Interviewer: The target is a bacterial SpoVG family protein, with this sequence: MVVKIVPNDKANPPGKLADAELHFNDGVLDGLKLIGFAVWERRSGSGRNVTFPARQYSVNGERRSFALLRPIADAASQERVRDLVLQAYAEYEETATEAAS

The starting binder is: SFPVDRDFKRWFADSLRVAIPDERRFGREVAAEMRRARDGLSPAERERRIREFRREIRRDLDFMRAVLARLEAALA

Here is the predicted structure of the unmutated complex.
Amino acid sequence: MVVKIVPNDKANPPGKLADAELHFNDGVLDGLKLIGFAVWERRSGSGRNVTFPARQYSVNGERRSFALLRPIADAASQERVRDLVLQAYAEYEETATEAAS
Amino acid sequence: SFPVDRDFKRWFADSLRVAIPDERRFGREVAAEMRRARDGLSPAERERRIREFRREIRRDLDFMRAVLARLEAALA
């Protein structure tokens, strides 16, 4: 699979660095993509966080969301997916920095 | 590129096994809230939005069930 980074060049929402997608290009999931990951800058400036796909909706002006993917019994596998997304963003950032210099 | 190994497949399948009933329950709860909403919509427009929301929930559930079936067959 390949992690696609879609950078957020806007100020809104604050702290969002990019959207991320998992694209499956072989095997049992071939031709599918999993959208809705996001990469966030921490306010402390001490690194980055990843949010997993969640559905959002609004009723009576109240926003609600629920996670589409959760850590269930395997926090290690969840952390591995988080690290894959962060690694893909770091590689994107290095390429963008090199093009600017 | 990254391999879709057995641990990733298991994690994804486990996540979907929880998410499917949760989204089904969530869809019913939101539709009930939309029916009770005091949002100024006409009855026809409210019913249209509820129908659109329920179609979207059904589409998501069908997709998740199809992905889970592929993962279960691969993990067997």
């Amino acid at each position: 699979m390949v992690v696609k980074i879609v950078p957020n060049d806007k100020a809104n929402p604050p702290g969002k660095l990019a959207d991320a997608e998992l694209h499956f290009n072989d095997g049992v999931l071939d031709g599918l993509k999993l959208i809705g990951f996001a990469v966030w800058e921490r306010r402390s400036g001490s690194g980055r966080n990843v949010t997993f796909p969640a559905r959002q909706y609004s009723v009576n002006g109240e926003r609600r969301s629920f996670a589409l993917l959760r850590p269930i019994a395997d926090a290690a596998s969840q952390e591995r997916v988080r690290d894959l997304v962060l690694q893909a963003y770091a590689e994107y950032e290095e390429t963008a920095t090199e093009a600017a210099s | 590129s990254f391999p879709v190994d057995r641990d990733f497949k298991r994690w994804f399948a486990d996540s979907l096994r929880v998410a499917i009933p949760d989204e089904r329950r969530f869809g019913r709860e939101v539709a009930a809230e939309m029916r009770r909403a005091r949002d100024g919509l006409s009855p026809a427009e409210r019913e249209r939005r509820i129908r659109e929301f329920r179609r979207e929930i059904r589409r998501d559930l069908d997709f998740m069930r199809a992905v889970l079936a592929r993962l279960e067959a691969a993990l067997a």

Designer: All structures and binding outcomes here are computed predictions rather than measurements.

Interviewer: The first trial is F2->T + L71->G. The binder's F2, in a loop, touches target M1 and L84 and makes a backbone hydrogen bond with M1. Its L71, in helix 2, meets target L29. What happens?

Designer: Predicted binding is greatly reduced, so the start remains the working design. No reliable bound structure emerges. Losing two hydrophobic side chains is the likely cause, though their effects can't be separated.

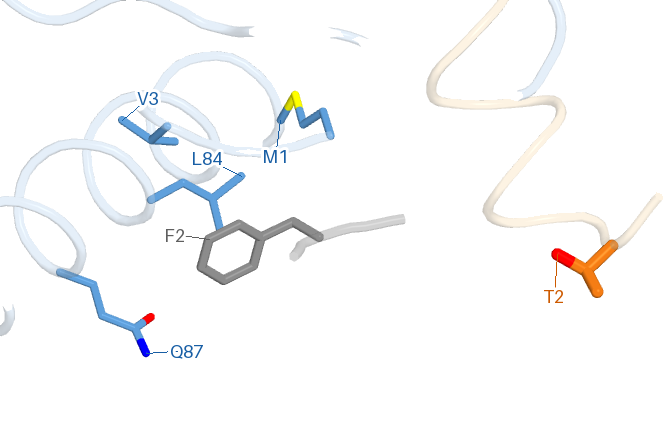
F2->T overlaid on the earlier pose near target M1 and L84, with the old side chain gray, the new orange and target residues blue. Dashes in these pictures mark polar contacts in a single prediction; the text goes by what most predictions agree on, which may be fewer bonds.

Interviewer: What about V18->D + A74->V? V18, in helix 1, rests against target I72, and A74, in helix 2, against target V28.

Designer: Predicted binding is essentially unchanged, and neither is kept. Both new residues retain those partners, suggesting some tolerance at these positions.

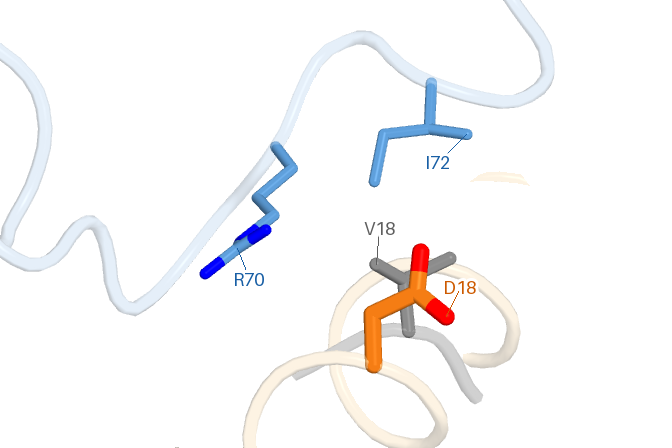
V18->D beside target R70 and I72.

Interviewer: Next is D22->E + F26->L, in helix 1. D22 forms a salt bridge with target R70, while F26 lies against target Y57 and F66.

Designer: It scores about level with the working design, which stays. Both new residues touch only target F66, so the salt bridge and the Y57 contact seem dispensable here.

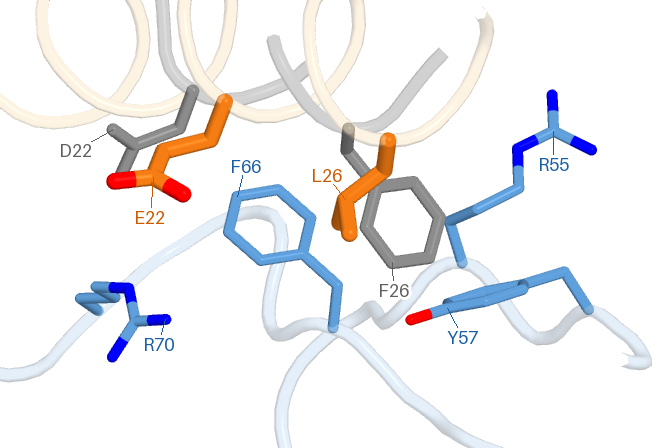
D22->E + F26->L among target Y57, F66 and R70.

Interviewer: And F26->W + V30->W? V30, a helical turn beyond F26, also touches target Y57.

Designer: Predicted affinity is about the same, so both are dropped. W26 meets target R55 and Y57, and W30 meets target Y57 and V59. Extra aromatic bulk apparently offers little along this strand.

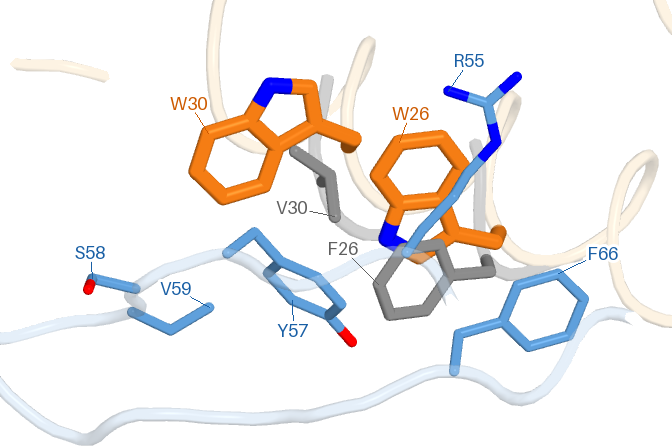
F26->W + V30->W near target R55, Y57 and V59.

Interviewer: How does D14->V + F53->E + E56->T fare? D14, in helix 1, touches target I72. The other two, in helix 2, have no consistent partner.

Designer: It performs much like the working design in silico and isn't adopted. V14 loses its contact, E53 forms a salt bridge with target R55, and T56 grazes that arginine. Gains and losses may cancel.

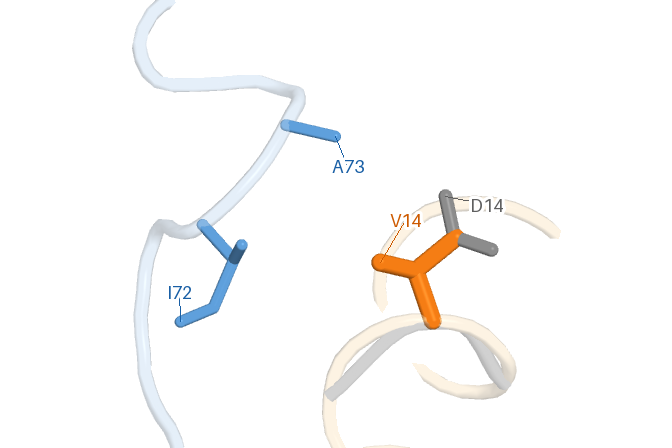
D14->V beside target I72 and A73.

Interviewer: Take F8->G + S15->N + E33->L, all in helix 1. F8 nestles among target M1, L22, F24 and V81. S15 touches target L69 and hydrogen-bonds to the target's R70 backbone, and E33 meets target V59.

Designer: This is expected to be a much weaker binder and is discarded. Its placement on the target is uncertain. Glycine removes a ring from a hydrophobic pocket and tends to destabilize helices, which could explain the loss, but the other substitutions may contribute.

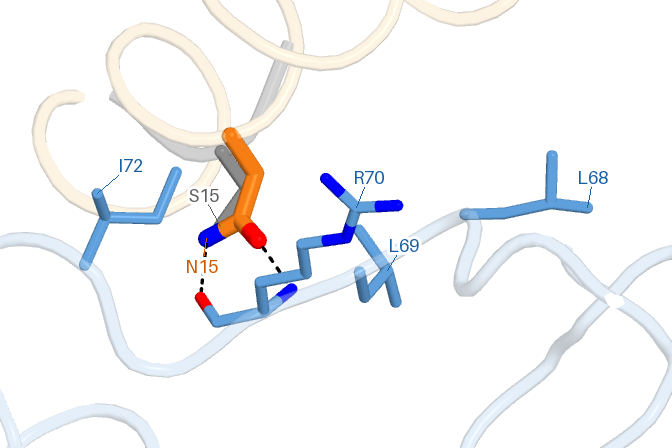
S15->N near target L69, R70 and I72.

Interviewer: What of S15->V + R38->D? It replaces that same hydrogen-bonding serine, along with a loop arginine that has no lasting target contact.

Designer: Predicted binding hardly moves, and the working design stands. V15 loses the hydrogen bond but touches target L69 and I72, while D38 gains a backbone hydrogen bond to target N60. These changes may balance.

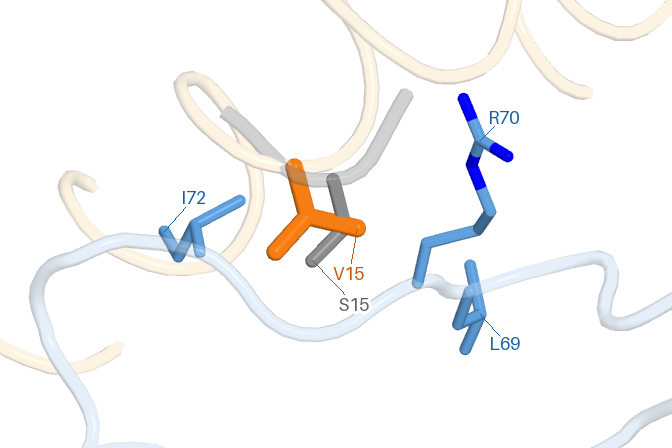
S15->V beside target L69, R70 and I72.

Interviewer: Then comes E23->N + A37->Q. E23, in helix 1, forms a salt bridge with target R55, and A37, in the loop, has no regular partner.

Designer: Predicted binding is improved, and this becomes the working design. N23 lies against target F66 and hydrogen-bonds to the backbone of target A67, while Q37 reaches target N60. A short, neutral amide may suit this strand better than a charge, though either substitution could be responsible.

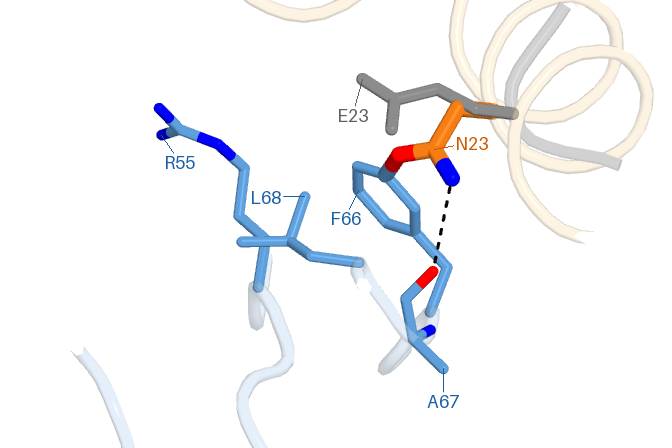
E23->N among target R55, F66 and A67.

Interviewer: How about S15->W + D22->E + F26->M? S15 bonds to the backbone of target R70, D22 pairs with its charge, and F26 touches target Y57 and F66.

Designer: It underperforms in silico and is set aside. W15 contacts target F52, L69, R70 and P71 and bonds to the L69 backbone, but E22 loses the salt bridge and M26 keeps only F66. The binder's F8 and W11 also lose contacts, so the large ring may displace its neighbors.

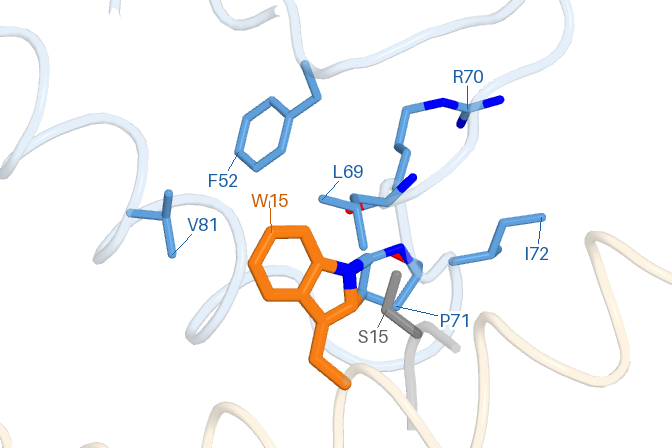
S15->W among target F52, L69, R70 and P71.

Interviewer: And S15->Q + N23->E? The current residues bond to the target backbone at R70 and A67, respectively.

Designer: Predicted affinity is lower, so neither carries forward. Q15 preserves its hydrogen bond and touches target L69 and I72. E23 returns to target R55, giving up F66 and A67, which plausibly accounts for part of the decline.

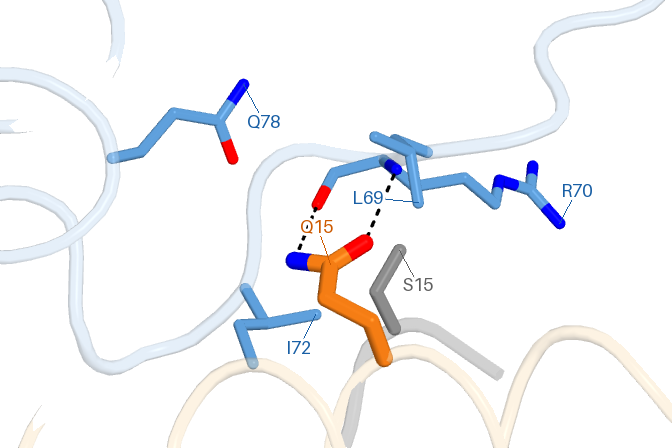
S15->Q near target L69, R70 and I72.

Interviewer: Next is F12->L + A66->L. F12, in helix 1, sits against target L29, L34 and L69. A66, in helix 2, makes no consistent contact.

Designer: This scores above the working design and replaces it. L12 keeps target L34 and L69, and L66 brushes target L32. Nearby, binder F63 gains target L34, and the binder's own R70 bonds to the backbone of target V28. The benefit may come from helix 2 settling more closely.

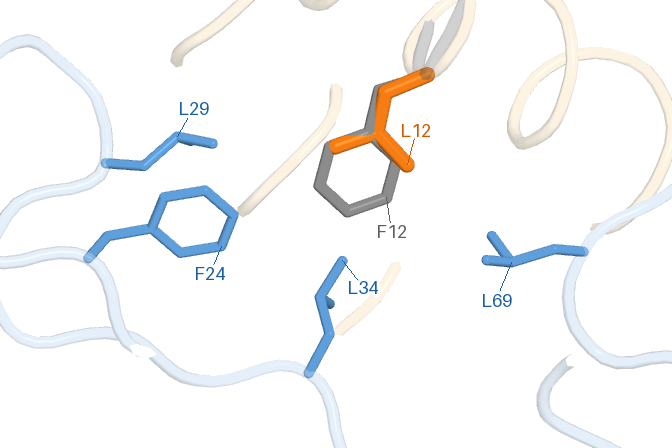
F12->L among target F24, L29, L34 and L69.

Interviewer: What follows from F26->K + V30->G + I57->S? F26 now touches target F66, V30 grazes target V59, and I57, in helix 2, has no steady partner.

Designer: It is expected to be a stronger binder, and all three are kept. K26 retains target F66, though it sits near the similarly charged target R70. G30 and S57 make only faint contact. Binder M34 now meets target Y57, while Q37 and R38 hydrogen-bond to target N60. Perhaps less bulk lets this end approach the target.

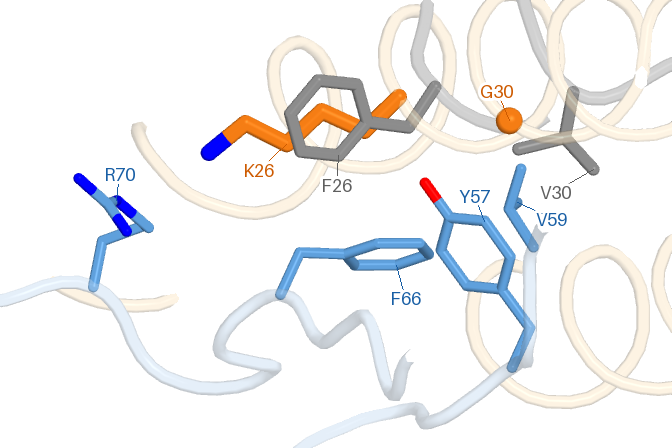
F26->K + V30->G near target Y57, V59, F66 and R70.

Interviewer: Consider L12->I + N23->E. L12 rests on target L34, and N23 still engages target F66 and A67.

Designer: Predicted affinity is far lower, and the pair is rejected. I12 touches target L69 instead, and E23 again trades its backbone bond for target R55. That trade probably hurts, and isoleucine's branching near the backbone may add a poor fit.

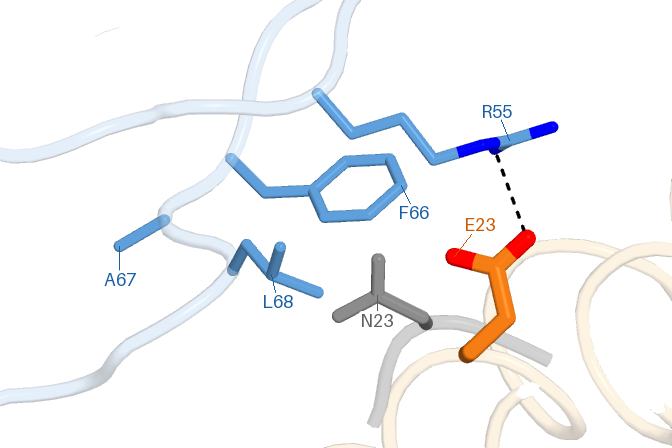
N23->E beside target R55, F66 and A67.

Interviewer: And Q37->G + M64->Y? Q37 touches target V59 and bonds to the target's N60 backbone. M64, in helix 2, meets target L68.

Designer: Predicted binding is about unchanged, so the working design stays. Y64 spans target L68 and L69, possibly making up for G37, which only skims target N60.

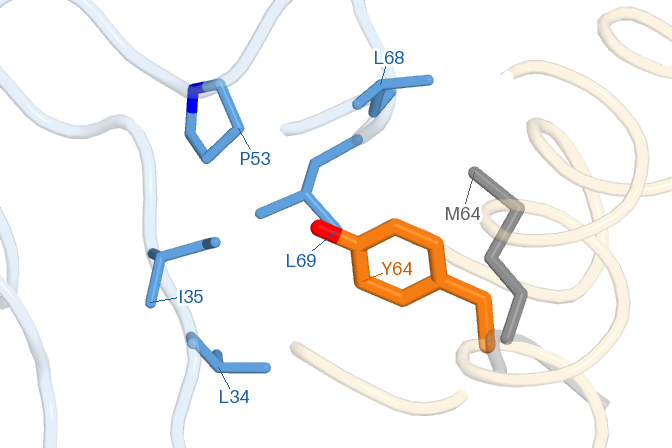
M64->Y near target L34, L68 and L69.

Interviewer: What about L12->Q + E56->V + L66->V? L12 contacts target L34, E56 now forms a salt bridge with target R55, and L66 brushes target L32.

Designer: It scores far below the working design and is dropped. There is no dependable bound structure to inspect. A polar amide facing hydrophobic leucines and a lost salt bridge are both plausible causes.

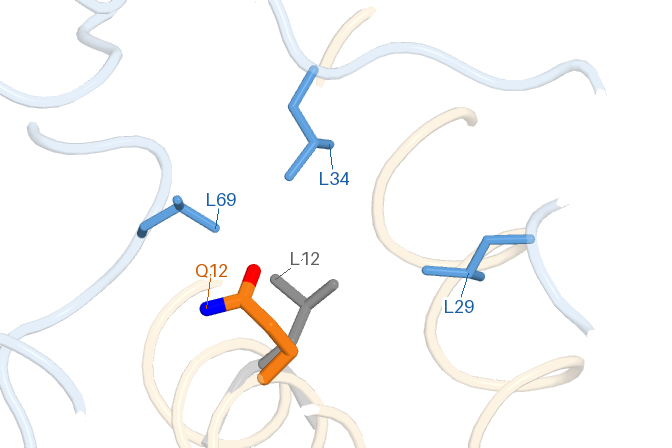
L12->Q overlaid on the earlier pose near target L29, L34 and L69.

Interviewer: How does L16->F + N23->S + F53->E do? L16, in helix 1, touches target L69, N23 engages target F66 and A67, and F53 now lies against target Y57 and F66.

Designer: Predicted binding is reduced, and none is retained. F16 keeps target L69, and S23 keeps target F66 without the backbone bond. E53 exchanges aromatic packing for a salt bridge with target R55. Serine may be too short, and the ring at 53 may matter now that it contacts the target.

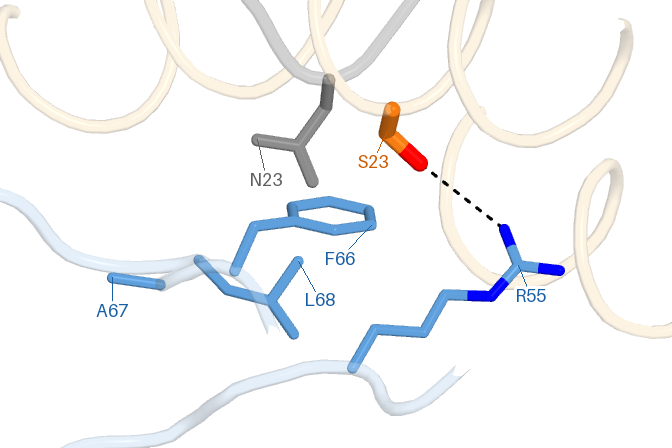
N23->S near target F66, A67 and L68.

Interviewer: Take L12->F + A19->S + R24->E, in helix 1. L12 touches target L34, A19 touches target R70, and R24 has no regular partner.

Designer: It outperforms the working design in silico and takes its place. F12 spans target F24, L29, L34 and L69, and S19 hydrogen-bonds to the target backbone at L68 and R70. Fuller packing and new bonds probably help, while the contacts reveal no role for E24. Since leucine at 12 also features in an improvement, phenylalanine's own advantage is uncertain.

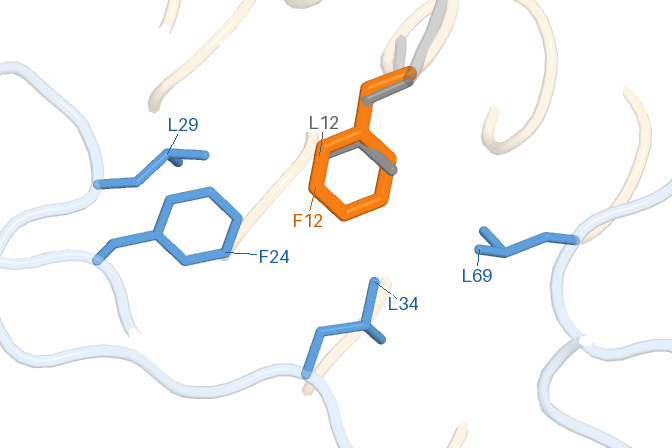
L12->F among target F24, L29, L34 and L69.

Interviewer: Which design comes out best overall?

Designer: That one, with a confidently modelled interface and far higher predicted affinity than the start. It carries A19->S + E23->N + R24->E + F26->K + V30->G + A37->Q + I57->S + A66->L, with F12 restored.

Its sequence is: SFPVDRDFKRWFADSLRVSIPDNERKGREGAAEMRRQRDGLSPAERERRIREFRRESRRDLDFMRLVLARLEAALA

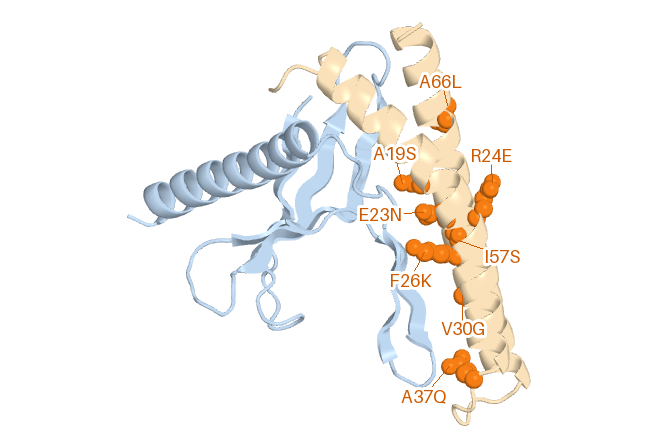
The whole final complex, with the target pale blue, the binder pale orange and side chains differing from the start as orange spheres.

Interviewer: So what does this target want from a binder?

Designer: The predictions favor hydrophobic side chains at binder positions 2, 8, 11, 12 and 71, covering the target surface around M1, F24, L29, L34 and V81. Position 12 accepts phenylalanine or leucine. They also favor small polar residues, S15, S19 and N23, that bond to the target backbone from A67 to R70. Around these, binder F53 supplies a ring against target Y57 and F66, acidic E56 and D60 pair with target R55, and the loop at 37 and 38 bonds to target N60.

Because substitutions come in groups, the cautions are inferences. The predictions argue against stripping the hydrophobic side chains at 2, 8 and 71, putting glutamine or isoleucine at 12, crowding position 15, or replacing N23 with glutamate or serine. Larger rings at 26 and 30 bring no predicted gain, whereas less bulk there accompanies an improvement.